Mutating a helical minibinder against a VapC ribonuclease

The binder covers a mostly helical surface of ribonuclease VapC from an Anaerolineae bacterium. Part of that surface is nonpolar or carries small hydroxyl groups, and beside it lie several basic side chains and a short loop. The 91-residue binder meets it mainly through its third and fourth helices.

Target sequence: MTVLVDTSLLLAYAFARDSNHTAASKAVRASSGDTRIVPAPVLTELFYMVMVRLNYERAIQVFASTRAAFEIAALTESDMVRMQAIMEQYRDARFDYTDTAIMAVSERLNVTKILTFDHRDFSIFRPRHCNFLELLP

Starting binder: NNKRLEEEKMERLYKLAKKYDKKVANILKELHDAISEDNPQSHAISDYMLEGFRVAYFSKMSEKDKAFLREIMDDFDILDERISEYLKENQ

In silico complex, binder last:
């Protein structure tokens, strides 16, 4: 099984005081047999937030462990073209850059499951490759 | 302190990590005294590091080492739930 993982999931996993921390830890355990894909913009946001909230050493440690535990997906030019089309089609939703990256990568890789706590934003999106993205937990 | 992993288990975890990845072993040793309900953020980072370690090395481990790592991961899950409950009660 292949899943995509967004920033909200990984931040909740990294921070004990996140209200979703235990749910994030359980989601990581439950996906242990899956291919778990993290688009590169997610890693950027994760590194920044760990650095700001904790320190640079912890950001390095989380970065290294994320690269070991997850498969990092670079954005292609076709992803960027699709992201812009999504931004233009869904102007009223005001999806951020990283959300559109996850949406584009899900279509390109034919992945239908997203590990995220930001269900509202992803539920608005109507993907081309399936009826709905399955949002977990 | 009853709110953390026993010292014996932490030493075994350190030795296991050292077999495969000295950097991970050093980080876990640094976090050793901090893995407890009294230091929830160090527990979270240790858990995150342990997941990277598991994915990188689990398939290369003996069955004995695999069984011990599973036991440690279960202990971390139990401690994580206790920490979460403590944090909610002591907002």
């Amino acid at each position: 099984m292949t899943v995509l993982v967004d920033t909200s999931l990984l931040l909740a996993y990294a921070f004990a005081r996140d209200s979703n921390h235990t749910a994030a830890s359980k989601a990581v355990r439950a996906s242990s047999g899956d291919t778990r894909i993290v688009p590169a913009p997610v890693l950027t946001e994760l590194f920044y937030m760990v650095m700001v909230r904790l320190n640079y050493e912890r950001a390095i440690q989380v970065f290294a462990s994320t690269r070991a535990a997850f498969e990092i997906a670079a954005l292609t030019e076709s992803d960027m073209v699709r992201m812009q089309a999504i931004m233009e089609q869904y102007r009223d939703a005001r999806f951020d850059y990283t959300d559109t990256a996850i949406m584009a990568v899900s279509e390109r890789l034919n992945v239908t499951k997203i590990l995220t706590f930001d269900h509202r934003d992803f539920s608005i999106f109507r993907p081309r490759h399936c009826n709905f993205l399955e949002l977990l937990p | 302190n009853n709110k953390r992993l026993e010292e014996e288990k932490m030493e075994r975890l350190y030795k296991l990590a050292k077999k495969y990845d000295k950097k991970v072993a050093n980080i876990l040793k640094e976090l050793h005294d901090a893995i407890s309900e009294d230091n929830p953020q160090s527990h979270a980072i240790s858990d995150y590091m342990l997941e990277g370690f598991r994915v990188a090395y689990f398939s290369k481990m003996s069955e004995k080492d695999k069984a011990f790592l599973r036991e440690i991961m279960d202990d971390f899950d139990i401690l994580d739930e206790r920490i979460s409950e403590y944090l909610k009660e002591n907002q």

Every structure and binding verdict here comes from computation, not experiment. Mutations are always in the binder, and each candidate is built on and compared with the reference, the best design up to that point.

1. E81->Q is predicted to make little difference. Binder E81, on helix 4, forms a salt bridge with target K26, whereas the glutamine only grazes K26 and T22. The charge pair seems dispensable when a polar residue of similar size replaces it. The starting design remains the reference.

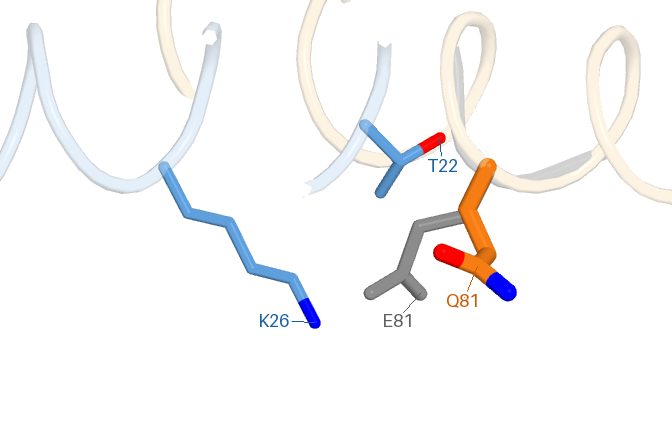
E81->Q near target T22 and K26, with the old side chain in gray, the new one in orange and target residues in blue. Throughout, dashed lines are the polar contacts of just the one model drawn; only those that persist from model to model count as bonds in the text.

2. Y48->W is expected to hurt badly. The tyrosine, on helix 3, lies against target Y13, A14, V62, S65 and T66, hydrogen bonding to T66 and making a backbone hydrogen bond with S65. With tryptophan, the binder can no longer be placed reliably. The larger ring, which also lacks the hydroxyl, probably does not fit this site, and the tyrosine stays.

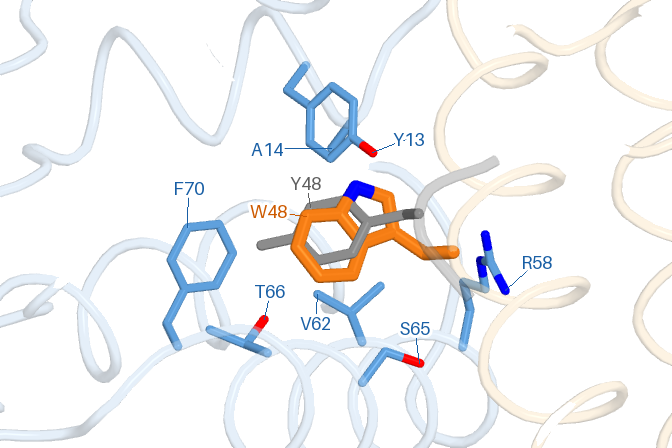
Y48->W among target Y13, A14, V62, S65 and T66.

3. Y48->W/R54->L is predicted to destabilize the complex severely. Binder R54, also on helix 3, sits near target R36, so leucine would remove a possible repulsion between positive charges. But again no dependable binding mode emerges. The tryptophan does that on its own, so we learn only that the leucine does not rescue it. Neither mutation is kept.

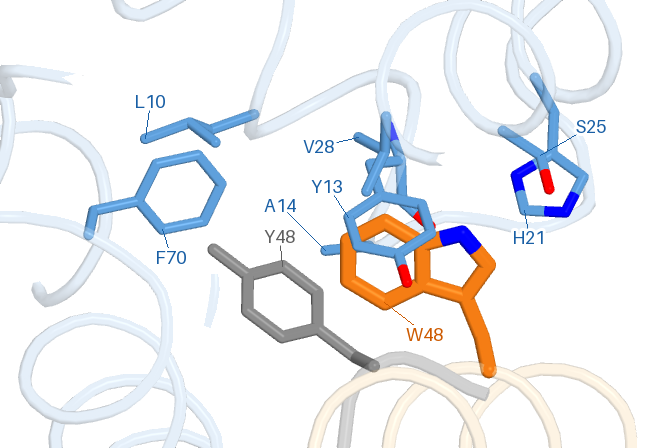
Y48->W, overlaid on the earlier design's pose, with target L10, Y13, A14, H21, S25 and V28.

4. With G52->A, a large destabilization is predicted. Binder G52, a turn along from Y48, makes a backbone hydrogen bond with target S65. Alanine touches S65 but loses that bond, and Y48 loses its own backbone bond there. Binder I45 also parts from target L54, and binder D47 from target S25. The likely reading is that helix 3 comes so close to the target that even a methyl group displaces it. Glycine is retained.

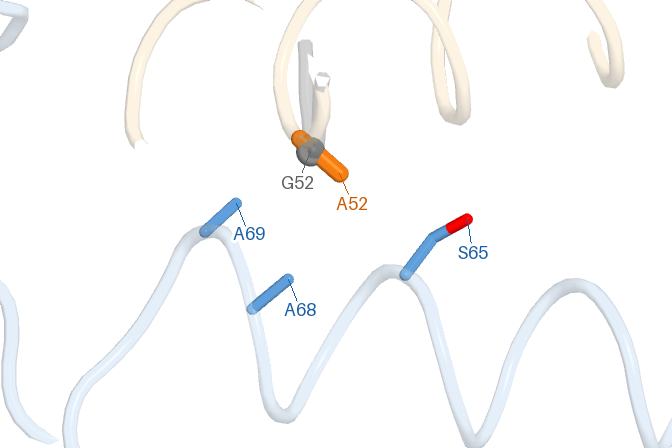
G52->A facing target S65, A68 and A69.

5. L87->F leaves predicted stability about where it was. The leucine, near the end of helix 4, rests against R17 in the target loop, and phenylalanine reaches A16 as well. The extra contact brings no evident benefit, so the reference is unchanged.

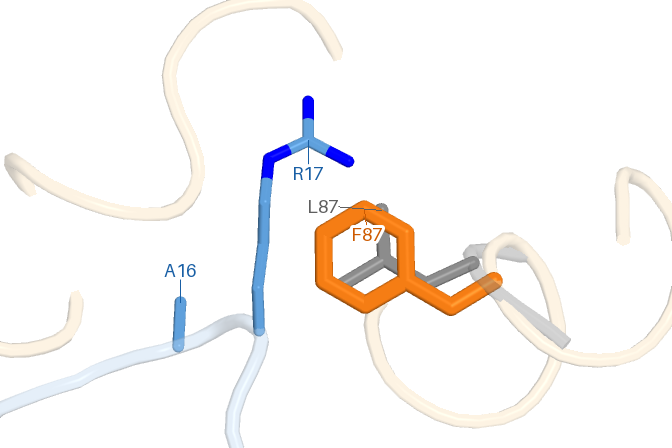
L87->F beside target A16 and R17.

6. H43->F is expected to help. This helix 3 position has no consistent contact with the target as either residue. Elsewhere, binder E51 gains a salt bridge to target R29 and binder L87 reaches target A16. Binder D80 trades its hydrogen bond to target T22 for one to S25, which binder D47 lets go. The effect looks indirect, perhaps through the packing of the binder's own helices. This candidate becomes the reference.

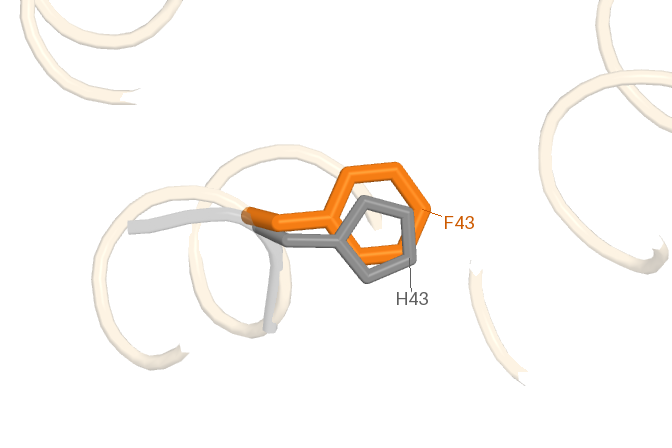
H43->F, with no target residue close enough to be drawn.

7. For I45->A/V55->I, the prediction is a greatly destabilized complex. Both sit on helix 3, with I45 against target L54 and R58, and V55 against target A68 and A69. The double mutant has no trustworthy pose. Alanine may give up useful nonpolar contact, or isoleucine may crowd the two alanines, but the effects cannot be separated. Both mutations are dropped.

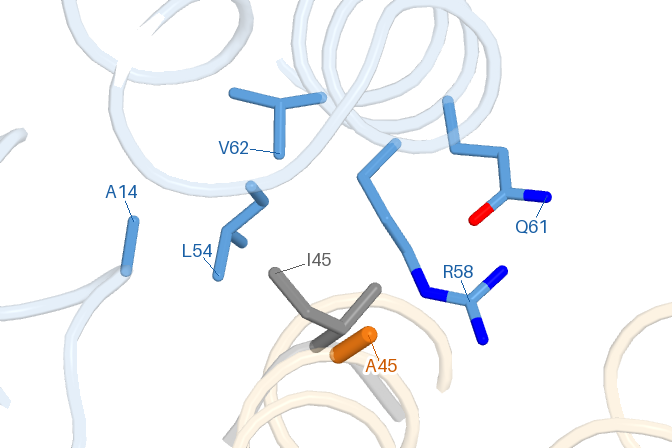
I45->A, overlaid on the earlier design's pose, with target A14, L54, R58, Q61 and V62.

8. D47->S is expected neither to help nor to hurt. The aspartate, on helix 3, has a backbone hydrogen bond with target Y13 and a salt bridge with R29, and serine keeps only the former. Binder M73 loses touch with R29, while binder D80 settles against target H21. The bridge may be redundant, since binder E51 and D77 also pair with R29 in the reference, which stands.

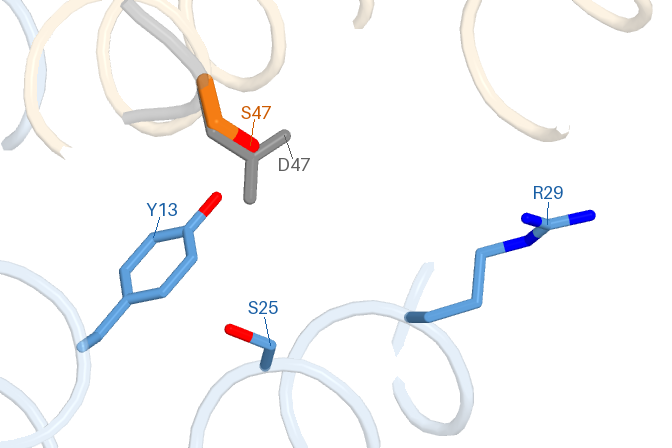
D47->S near target Y13, S25 and R29.

9. L87->F, now alongside F43, is predicted to destabilize the complex. In this reference the leucine already touches both target A16 and R17, and phenylalanine keeps only R17. The salt bridge from binder E30 to target R58 and the hydrogen bond from binder D80 to target S25 also disappear. The ring appears to offer no advantage in either background, and its cost depends on the surroundings. Leucine stays.

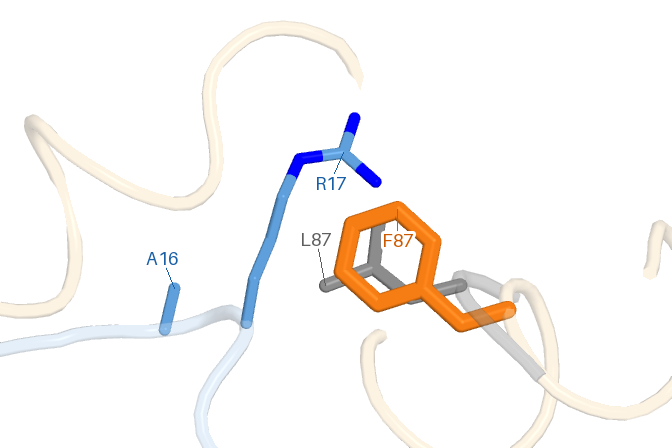
L87->F next to target A16 and R17.

10. E81->L is expected to hurt. Leucine exchanges the salt bridge with target K26 for contact with T22. Farther away, binder Y48 and G52 lose their backbone hydrogen bonds with target S65, and the E30 bridge to target R58 breaks. Since glutamine was tolerated earlier, the trouble is probably less the missing charge than a nonpolar group in a polar neighborhood. The mutation is discarded.

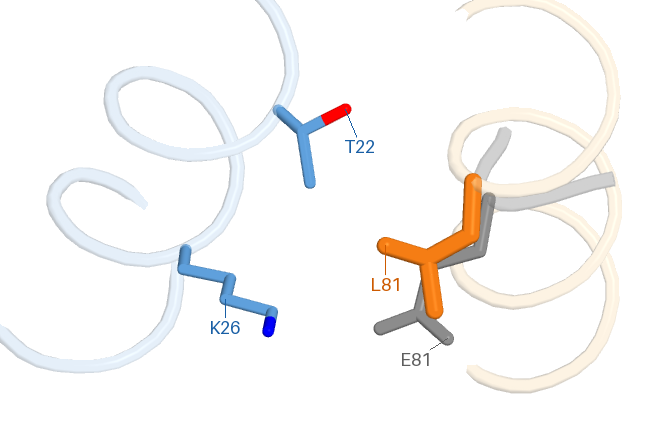
E81->L beside target T22 and K26.

11. No real change in stability is predicted for E81->D. The shorter acid still pairs with target K26. Binder E30 again loses target R58, this time without evident cost, which suggests that this bridge does not explain the previous two outcomes. The reference keeps its glutamate.

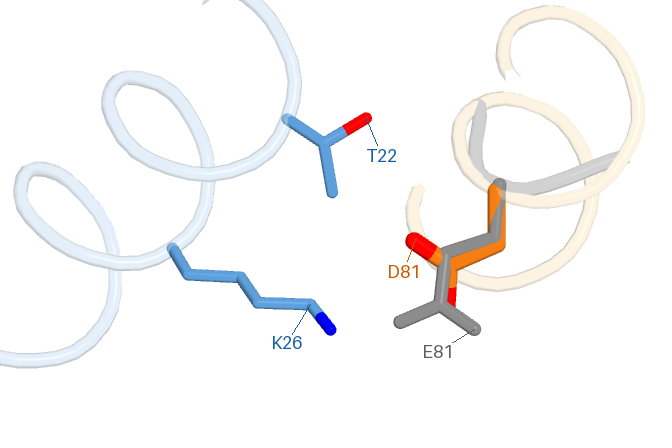
E81->D with target T22 and K26.

12. G52->V is expected to hurt a great deal. Where glycine lets the backbone hydrogen bond with target S65, the branched valine leaves the binder without a credible placement. Together with the alanine result, this points to a spot with no room for a side chain. Glycine stays.

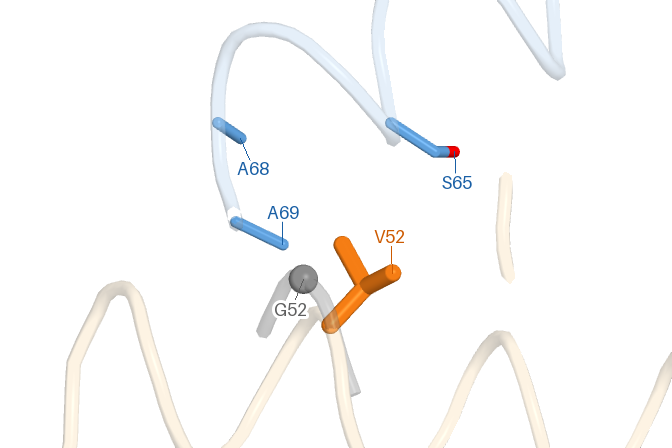
G52->V opposite target S65, A68 and A69.

13. K3->L is predicted to stabilize the complex. The position lies in the binder's N-terminal loop, and neither residue engages the target persistently. At the interface, binder E51 loses its bridge to target R29 and binder R54 its contact with target S32, so the contacts do not account for the gain. This candidate is the new reference.

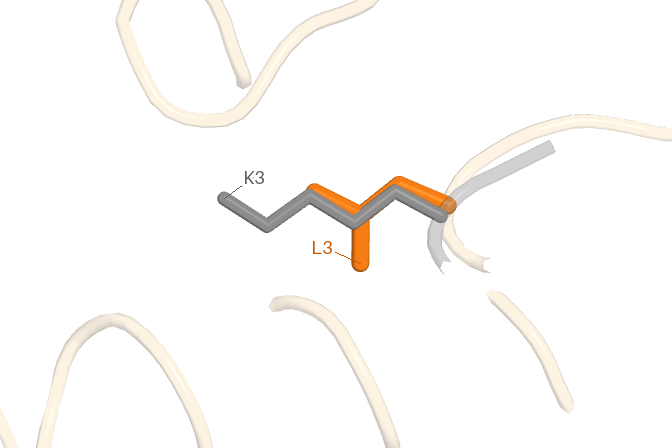
K3->L, with no target residue near enough to be shown.

14. Together, D47->S/D80->T are expected to help. Serine keeps the backbone hydrogen bond with target Y13 but gives up the aspartate's other contact there and its bridge to R29. On helix 4, threonine rests against target T22, replacing hydrogen bonds to H21 and S25. Binder D74 now pairs with R29 and binder A44 meets target F15, while binder L31 leaves target R58. D47->S alone was neutral on an earlier reference, which hints at a role for the threonine, but that mutation is never tested by itself. Both enter the reference.

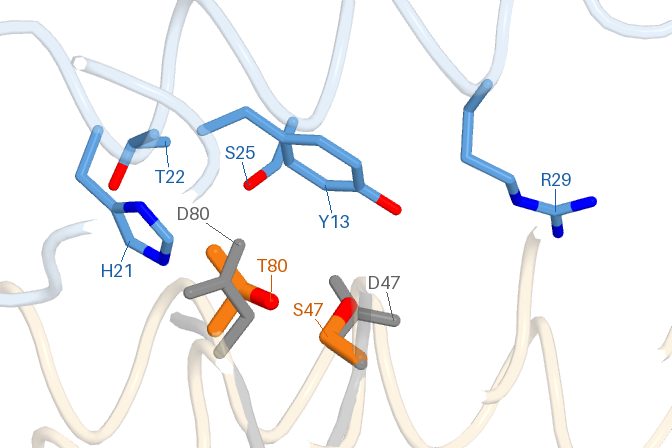
D47->S/D80->T with target Y13, H21, T22, S25 and R29.

15. A severe destabilization is predicted for Q41->W/V55->L. Binder Q41, on helix 3, hydrogen bonds to the backbone of target A14 and A16 and touches F15 and L54, while binder V55 faces target A68 and A69. The mutant cannot be positioned with any certainty. Tryptophan could hardly reproduce the amide's bonds, and leucine may be too long, but either could be responsible. Neither is adopted.

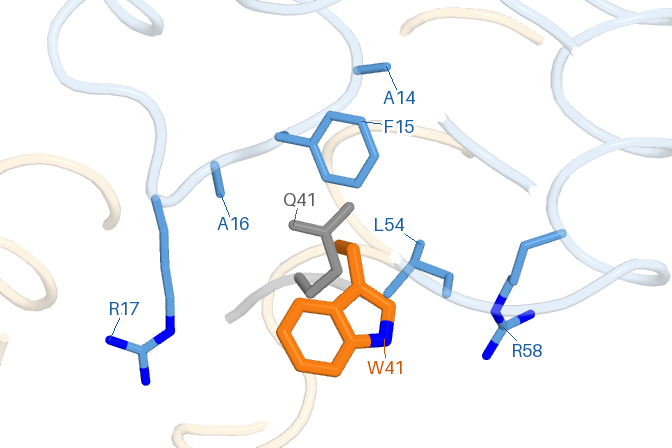
Q41->W among target A14, F15, A16, R17, L54 and R58.

16. E51->S is expected to hurt. The glutamate, on helix 3, lies along target V28 and forms a salt bridge with R36, whereas serine touches Y13 instead. Binder V55 loses target A68 and binder D77 its close packing with target R29, although binder M73 gains a backbone hydrogen bond with R29. Binder R54 is no longer near R36, but that relief seems not to repay the loss of a long, acidic side chain. The glutamate is kept.

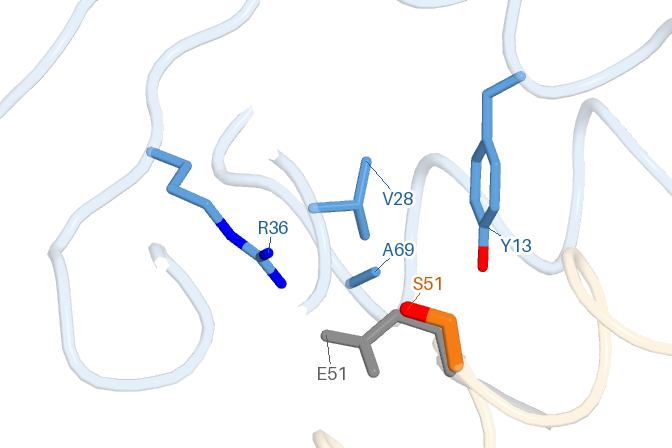
E51->S near target Y13, V28, R36 and A69.

The best design overall is candidate 14, carrying K3->L/H43->F/D47->S/D80->T. Its modelled interface is confident, and its predicted binding is far better than that of the start.

Final binder: NNLRLEEEKMERLYKLAKKYDKKVANILKELHDAISEDNPQSFAISSYMLEGFRVAYFSKMSEKDKAFLREIMDDFDILTERISEYLKENQ

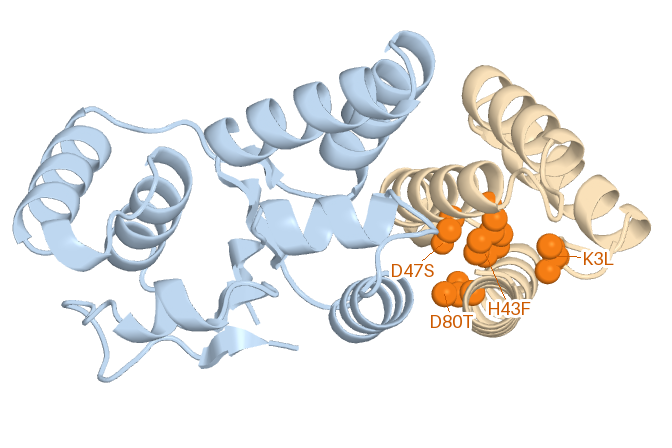
The whole final complex, with the target in pale blue, the binder in pale orange and the side chains that differ from the start as orange spheres.

The predictions favor a closely seated helix 3, with tyrosine at binder position 48 among target Y13, A14, V62, S65 and T66, glycine at 52 against target S65, and glutamate at 51 reaching target V28 and R36. Binder Q41, I45 and V55 are best left alone, though they were changed only in pairs. On helix 4, the models favor a polar residue at 81, leucine at 87, and acids at 74 and 77 facing target R29, although those two acids are untested. Serine at 47 with threonine at 80 is preferred to the two aspartates, and F43 and L3 are expected to help without steadily touching the target. The predictions argue against leucine at 81, phenylalanine at 87 and serine at 51, and most strongly against added bulk at 48 or 52.